# Side-chain requirements of a nanobody interface on ribosomal protein bL21

The target was the large ribosomal subunit protein bL21 from a member of the Patescibacteria group, and the binder was a nanobody. The site poses a mixed chemical problem: a strip of aliphatic side chains on neighbouring strands is bordered by acidic, amide and histidine residues. A binder must cover the strip with hydrophobic groups while meeting the charges and exposed backbone at its edges. All structures were modelled, and the direction of every change in binding was computed, with no measurement to confirm it.

Target sequence: MANTQAVIELSGHQHLVSKDDTFSVDQHLDLEVGKTFTTDQVLLVIEDDKATVGTPLVKGASVTLKVEELGKGKKIDISRFKAKSRYRRRKGHRQPQTKLTVTKISLK

Starting nanobody: QVQLQESGGGLVQAGGSLRLSCAVSGITISRYLMYWYRQAPGKQRELVAIIIGYGETYYADSAKGRFTISRDNTKNTVYLQMDNLKPEDTAVYYCNAISKLGNYWGQGTQVTVSS

Predicted structure:
Amino acid sequence: MANTQAVIELSGHQHLVSKDDTFSVDQHLDLEVGKTFTTDQVLLVIEDDKATVGTPLVKGASVTLKVEELGKGKKIDISRFKAKSRYRRRKGHRQPQTKLTVTKISLK
Amino acid sequence: QVQLQESGGGLVQAGGSLRLSCAVSGITISRYLMYWYRQAPGKQRELVAIIIGYGETYYADSAKGRFTISRDNTKNTVYLQMDNLKPEDTAVYYCNAISKLGNYWGQGTQVTVSS
């Protein structure tokens, strides 16, 4: 089993990922849960201890991602805003987040 | 204008330690892949270590177990802690910052390890 990792850049942040990794991005994607998409914004690939460094992108590299959860943009601290328990509110402090799973890393 | 300034190099005896610094201005290092490279006389520049967006790290085989890359985002500075130094570690060490927006290099700092 080859151990392939990649660094991708999404929403201005770099994520070190391997196949089957799950991570979140600070972005609302216009995709349904369960859909996949592929990004070519790959800055670094590591295969079996050998790094291929992009300048800035690694040519021919791509990463396929599956949408697991969508952070919808409603301002919904309502479930935490009960009349008798107003201990701490977090209005607008958190950006929408999308949870993604890496399904494929391709090096063509 | 972007500047990467390495410091902390020098002469050290084998088995010793050094801590290199790369002070960065003009960009925010947390939005860049930050690299350390080195180049020994007569050899090609080789990758030493990488620190990535959320603090993940990667090390070349020659550095594993002896070198540690880190950063301080409040000082906009990247570090390379080098322990158990060997004469083979003698080189000019370079700091490098990469993102989709740019690729910037420092001028390097000399590390010399005597036997």
């Amino acid at each position: 089993m080859a151990n392939t990792q990649a660094v991708i850049e999404l929403s201005g942040h770099q994520h070190l990922v391997s196949k089957d990794d799950t991570f979140s991005v600070d972005q609302h994607l216009d995709l349904e849960v369960g859909k996949t998409f592929t990004t070519d914004q790959v800055l670094l690939v590591i295969e079996d201890d050998k790094a291929t460094v992009g300048t800035p992108l690694v040519k021919g590299a791509s990463v396929t991602l599956k949408v697991e959860e969508l952070g919808k943009g409603k301002k919904i601290d309502i479930s935490r805003f009960k009349a008798k328990s107003r201990y701490r509110r977090r209005k607008g402090h958190r950006q929408p987040q999308t949870k993604l799973t890496v399904t494929k890393i391709s090096l063509k | 204008q972007v500047q990467l300034q390495e410091s902390g190099g020098g002469l050290v005896q084998a088995g010793g330690s050094l801590r290199l610094s790369c002070a960065v201005s003009g960009i925010t290092i947390s939005r860049y892949l930050m690299y350390w490279y080195r180049q020994a006389p007569g050899k090609q520049r080789e990758l030493v270590a990488i620190i990535i967006g959320y603090g993940e790290t990667y090390y070349a085989d020659s550095a594993k177990g002896r070198f540690t890359i880190s950063r301080d985002n409040t000082k906009n500075t990247v570090y390379l802690q080098m322990d158990n130094l060997k004469p083979e570690d003698t080189a000019v060490y370079y700091c490098n910052a990469i993102s989709k927006l740019g690729n910037y290099w420092g001028q390097g700092t000399q590390v010399t390890v005597s036997s």

Residues are numbered sequentially along each chain. In the starting model, Leu33, Ile50 and Ile52 of the binder covered Val7, Leu16, Leu43 and Leu44 of the target. Tyr35 lay against target Val53, and Tyr58 against target Ile46 and Ala51. At the edges, binder Lys64 formed a salt bridge with target Asp49, while binder Lys100 reached target Glu9 and Gln41.

Each variant was compared with the reference, meaning the best-ranked design so far. A variant that ranked better became the new reference; any other was set aside.

## The Pro56 edge and the Ile46–Ala51 strands

The first variant carried I98Y. Ile98, in CDR3, rested against target Pro56 at the rim of the site. The variant ranked worse than the starting design. The model gave no trustworthy placement for Tyr98, so its contacts cannot explain the result; the greater bulk of tyrosine may have been hard to accommodate beside the proline.

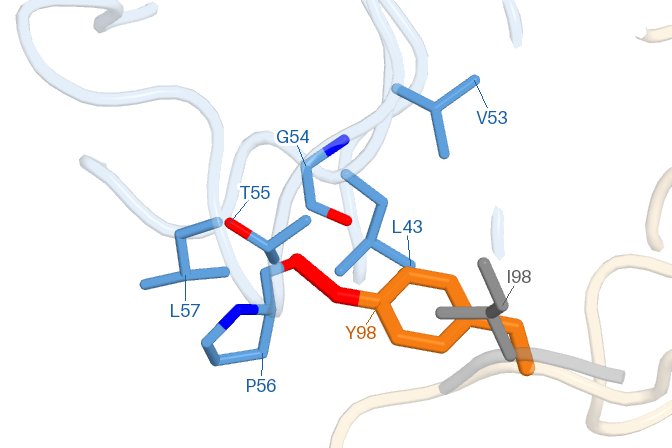
I98Y in close-up, with the old side chain in gray, the new one in orange and target residues including Leu43, Val53 and Pro56 in blue. In every panel, a dashed line is a polar contact in that particular model; the description keeps to bonds found in a majority of the models.

The next variant carried Y58G. Tyr58, in CDR2, packed on target Ile46 and Ala51, and its side chain hydrogen-bonded to the backbone of Asp49. The mutation was disfavored by the calculation. No reliable pose was obtained, but glycine has no side chain with which to replace either the packing or the hydrogen bond, which probably accounts for the loss.

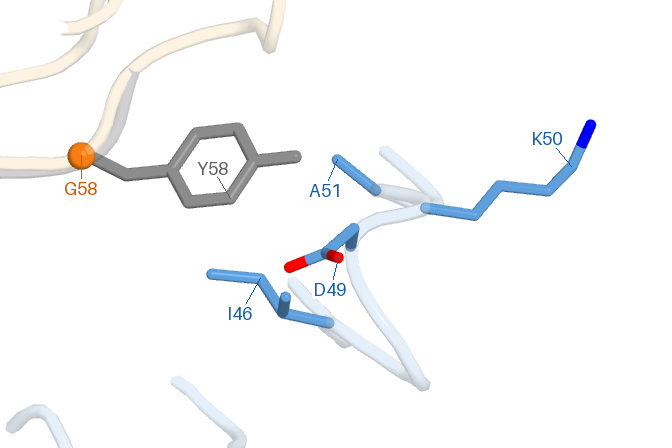
Y58G laid onto the earlier design's pose, with target residues Ile46, Asp49, Lys50 and Ala51.

Y58F/K100R changed the same CDR2 residue together with Lys100 in CDR3, which packed on target Glu9 and hydrogen-bonded to Gln41. For this pair the predicted effect was positive, and the double variant became the reference. Phe58 packed on Ile46, Asp49 and Ala51 without the tyrosine's hydrogen bond. Arg100 packed on Glu9 and Gln41, and its backbone hydrogen-bonded to Glu9. Arginine keeps the positive charge that suits an acidic neighbour, but the two mutations were not separated, so neither can be credited alone.

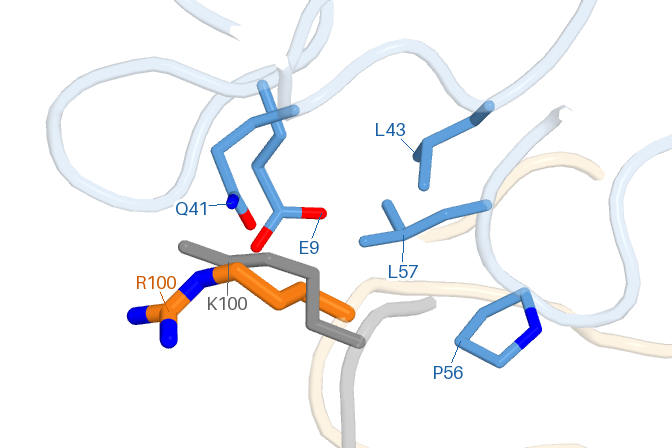
K100R in close-up, with target residues including Glu9, Gln41 and Leu43.

## The CDR1 face along Gly12, Gln14 and Leu43

R31H altered a CDR1 residue whose backbone hydrogen-bonded to target Gln14. The variant ranked worse than the reference. His31 kept that backbone hydrogen bond, so the contact does not explain the drop. Histidine is smaller than arginine and less reliably charged, and either difference may have mattered.

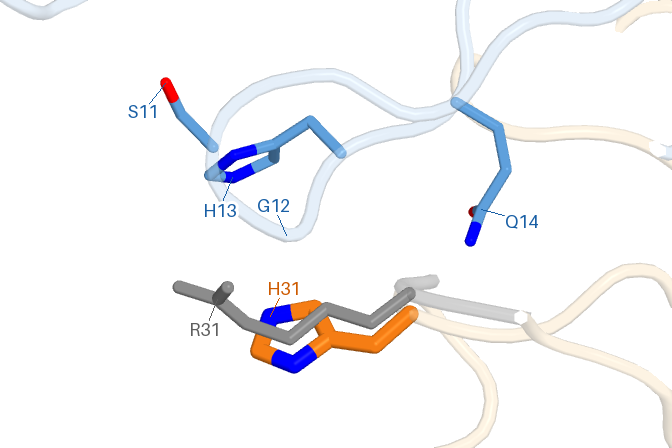
R31H in close-up, with target residues Ser11, Gly12, His13 and Gln14.

R31T/F58Y changed Arg31 again and returned position 58 to tyrosine. In the reference, Phe58 packed on target Ile46, Asp49 and Ala51. Computed binding went down. Thr31 retained the backbone hydrogen bond to Gln14, whereas Tyr58 now packed only on Ile46. The reduced packing at position 58 may have contributed, as may the loss of arginine's charge, but the pair does not reveal which mattered more.

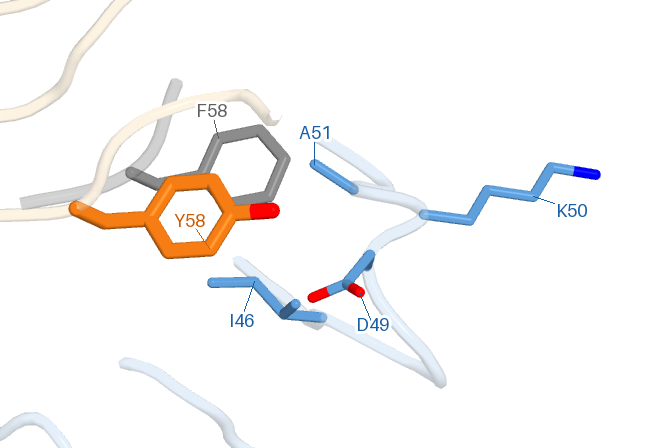
F58Y in close-up, with target residues Ile46, Asp49, Lys50 and Ala51.

L33I concerned a CDR1 side chain buried against target Val7, Gln14, Leu43 and Leu44. The calculation favored this mutation, and the variant became the reference. Ile33 still packed on Val7, Gln14 and Leu43, though no longer on Leu44, so a count of neighbours would not have predicted the gain. Isoleucine is as hydrophobic as leucine but branches closer to the backbone, a shape that may fit this surface better.

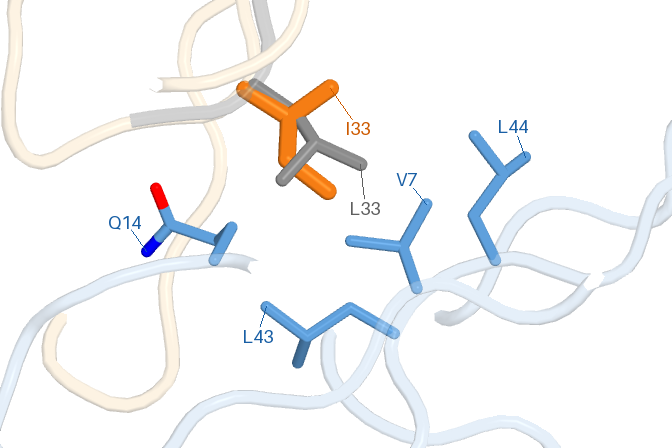
L33I in close-up, with target residues Val7, Gln14, Leu43 and Leu44.

## The CDR3 tip beside Glu9

S99D replaced a small CDR3 residue that made only slight contact with target Glu9, Gln14, Leu43 and Pro56. The variant ranked far worse. Asp99 touched the same residues just as lightly, while Arg31 lost its hydrogen bonds to Gly12 and Gln14; the backbones of Ile33 and Ile98 gained hydrogen bonds to Gln14. A likely reason is that the mutation brings a negative charge into the neighbourhood of the acidic Glu9.

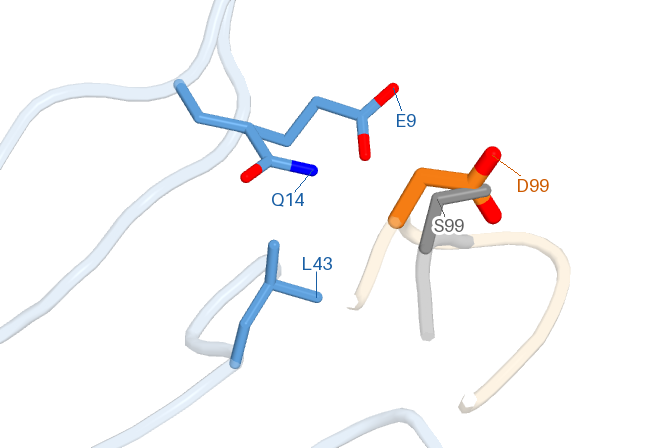
S99D in close-up, with target residues Glu9, Gln14 and Leu43.

I50F/S99D placed the same aspartate alongside a larger CDR2 side chain. Ile50 had packed on target Leu44. The predicted effect was strongly negative. Phe50 reached both Leu44 and Ile46, but Asp99 now lay close to the like-charged Glu9. That repulsion is a plausible cause, and the effect of I50F itself remains hidden behind S99D.

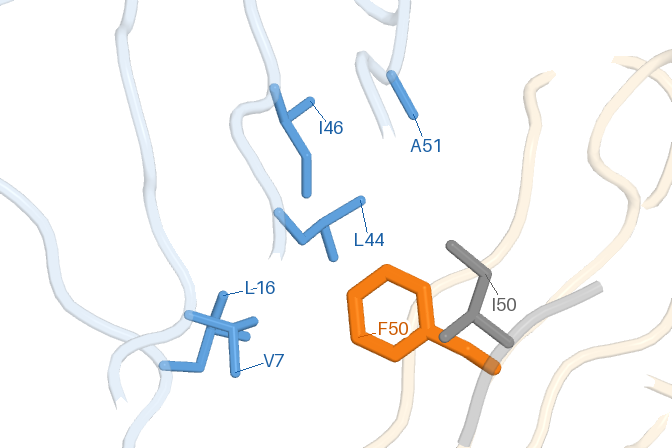
I50F in close-up, with target residues Val7, Leu16, Leu44, Ile46 and Ala51.

G53I/S99D paired the aspartate with a change at Gly53, a CDR2 residue that just grazed target Gln14. Computed binding went down sharply. Ile53 packed on Gln14, His15 and Leu16, and Tyr54 gained contact with Leu16, yet Arg31 again lost its hydrogen bonds to Gly12 and Gln14. Added hydrophobic contact evidently did not compensate for S99D, although this pair cannot show whether G53I helped or harmed.

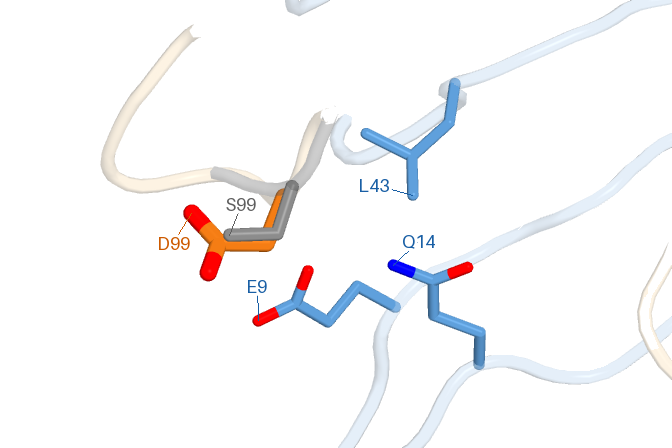
S99D from the G53I/S99D variant, with target residues Glu9, Gln14 and Leu43.

S99D/G102Q added a change at Gly102, which had no lasting contact with the target. This variant, too, was heavily disfavored by the calculation. Asp99 sat near Glu9 with the same sign of charge, and Gln102 made only passing contact with Pro56. Tyr54 lost His15, and Phe58 lost Asp49 and Ala51. Charge repulsion is again the simplest inference, while the contribution of G102Q is unresolved.

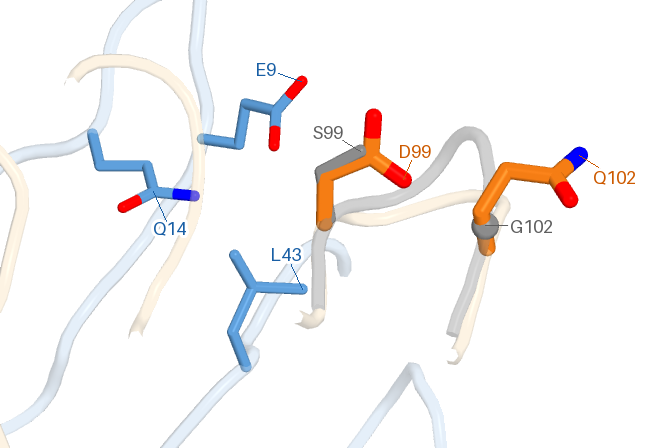
S99D/G102Q in close-up, with target residues Glu9, Gln14 and Leu43.

## The hydrophobic centre and the CDR2 loop

Y35F removed one hydroxyl group from a CDR1 tyrosine that packed on target Val53. The variant ranked far worse than the reference. Phe35 kept Val53 and added Leu44, while Phe58 lost Ala51. These modest shifts do not explain so large a drop. The lost hydroxyl is the only direct chemical difference, but the model shows no target contact that depends on it.

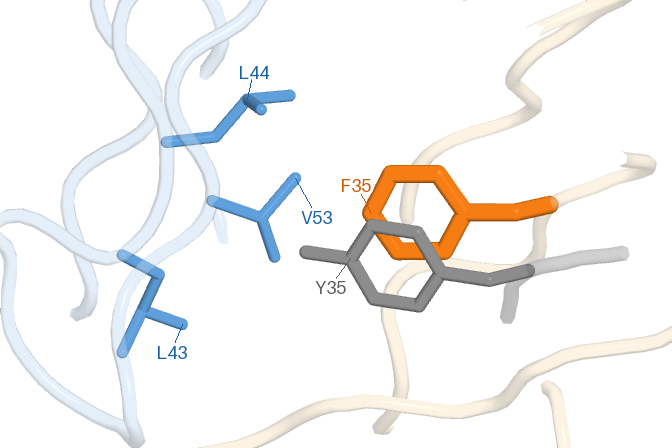
Y35F in close-up, with target residues Leu43, Leu44 and Val53.

E56Q neutralized a CDR2 residue that packed on target Leu16. The predicted effect was negative. Gln56 packed on Leu16 just as Glu56 had, so the recorded contacts offer no explanation. Since the two side chains are similar in size, the lost negative charge is the likelier reason.

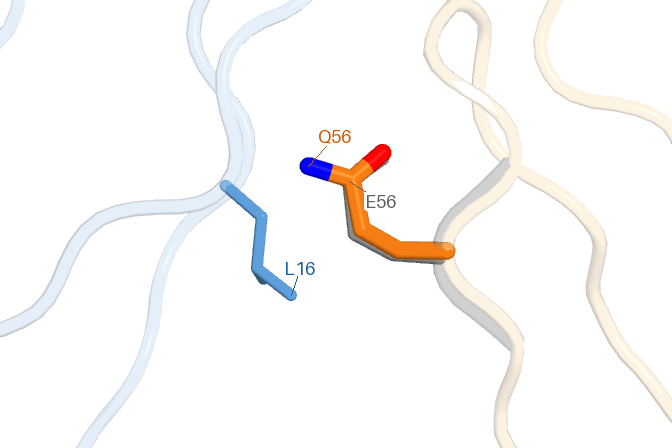
E56Q in close-up, with target residue Leu16.

S30L/F58I changed Ser30, which touched target Gln14 only lightly, and Phe58, which packed on Ile46, Asp49 and Ala51. The pair ranked worse. Leu30 gained nothing beyond the same light touch, and Ile58 held only Ile46. Loss of the broad aromatic ring may explain part of the decline, but S30L was not tested separately.

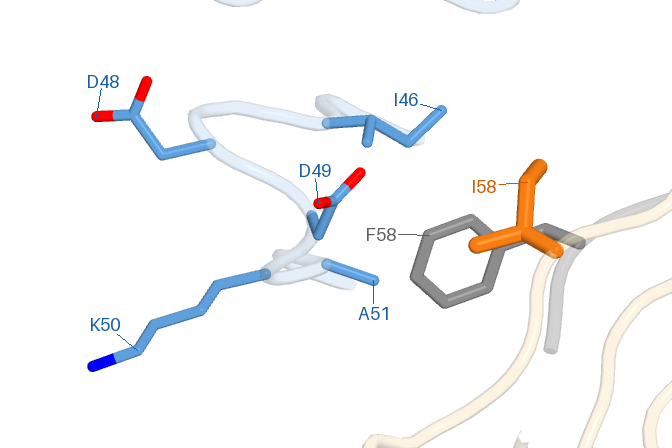
F58I in close-up, with target residues Ile46, Asp48, Asp49, Lys50 and Ala51.

Y35F/G53N combined the change beside Val53 with a polar side chain at Gly53, the residue grazing Gln14. Computed binding fell by a large margin. Neither new residue could be placed with confidence, so the contacts give no reason. The result agrees with that of Y35F alone and leaves the effect of G53N open.

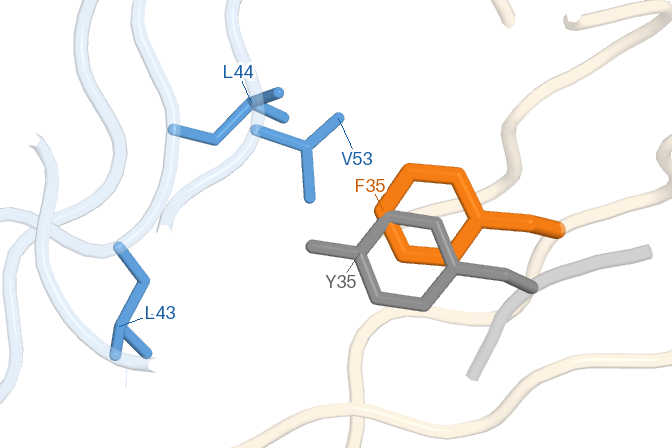
Y35F from the Y35F/G53N variant, with target residues Leu43, Leu44 and Val53.

G53I/G55D altered two CDR2 glycines, Gly53 beside Gln14 and Gly55 with no settled target contact. The calculation strongly disfavored the pair. Ile53 packed on Gln14, and Ile33 gained Leu44 but lost Gln14. Arg31 lost its hydrogen bond to Gly12, and Tyr54 its packing on His15. Asp55 still found no partner. Bulkier side chains may have disturbed the loop, though the two mutations were not separated here.

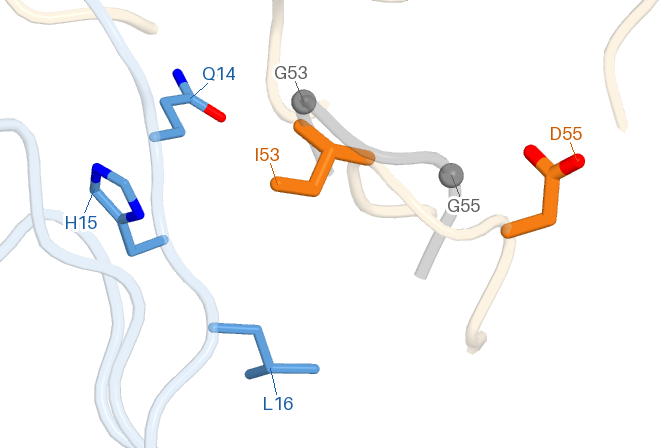
G53I/G55D in close-up, with target residues Gln14, His15 and Leu16.

I52E placed an acid at a CDR2 position that packed on target Val7, Leu16 and Leu44. The variant ranked far worse. Glu52 kept only Leu16; Arg31 lost its hydrogen bond to Gly12, Glu56 lost Leu16 and Phe58 lost Ala51, while Tyr35 gained Leu44. A charged group is poorly suited to an aliphatic surface, which probably explains the result.

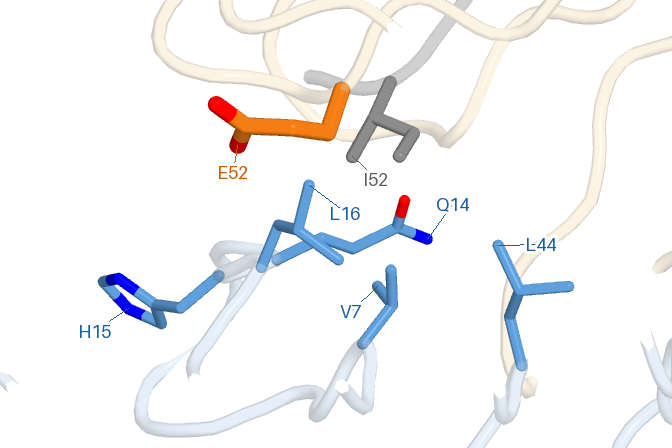
I52E in close-up, with target residues Val7, Gln14, His15, Leu16 and Leu44.

G53I was also examined alone, at the glycine that brushed against Gln14. The predicted effect was strongly negative. Ile53 packed on Gln14 and His15, and the Ile33 backbone gained a hydrogen bond to Gln14. However, Arg31 lost its hydrogen bonds to Gly12 and Gln14, and Ile52 lost Val7. The extra bulk may have displaced better-placed neighbours.

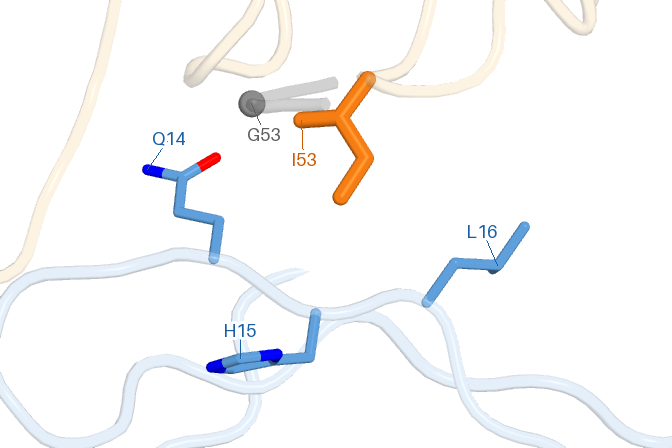
G53I in close-up, with target residues Gln14, His15 and Leu16.

The best-ranked design was therefore the reference carrying Y58F/K100R and L33I. It ranked far better than the starting design, and its interface was modelled with moderate confidence.

Final nanobody: QVQLQESGGGLVQAGGSLRLSCAVSGITISRYIMYWYRQAPGKQRELVAIIIGYGETFYADSAKGRFTISRDNTKNTVYLQMDNLKPEDTAVYYCNAISRLGNYWGQGTQVTVSS

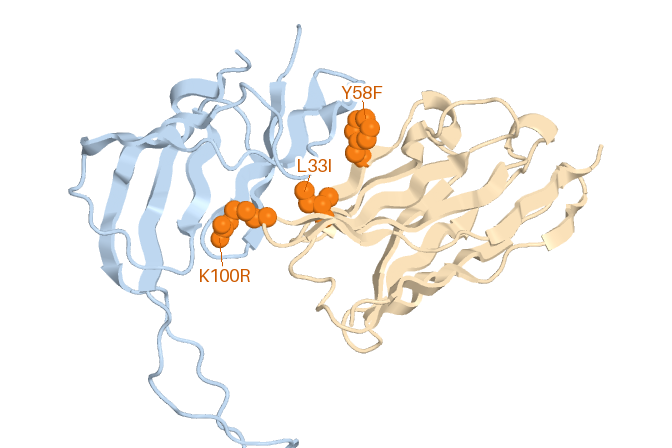
The whole final complex, with the target in pale blue, the binder in pale orange and the side chains that differ from the start shown as orange spheres.

## What this target wants from a binder

The predictions favor a hydrophobic core flanked by well-placed charge. Position 33 calls for an aliphatic side chain against Val7 and Leu43, with isoleucine preferred to leucine. Position 52 should also stay aliphatic, because glutamate there was strongly disfavored. Ile50 covers Leu44, but phenylalanine was tried there only alongside S99D, so its merit is unknown.

Position 58 appears to need an aromatic ring over Ile46 and Ala51. Glycine ranked worse alone, as did isoleucine in a pair. Phenylalanine looks preferable to tyrosine, although both comparisons included a second mutation. Tyr35 should be kept, even though its contacts do not show why.

At the edges, a basic residue at position 100 suits Glu9. Arginine was favored over lysine only together with Y58F, and in the final model it forms a salt bridge with Glu9. Arg31 is worth keeping near Gly12 and Gln14: histidine ranked worse alone, and threonine did so in a pair. Glu56 was preferred to glutamine, and Ile98 to tyrosine beside Pro56. Lys64 pairs with Asp49 but was never varied.

The clearest things to avoid are an acid at position 99, near Glu9, and isoleucine at position 53, where extra contact came with a much lower predicted ranking. The separate effects of S30L, G53N, G55D and G102Q remain unknown.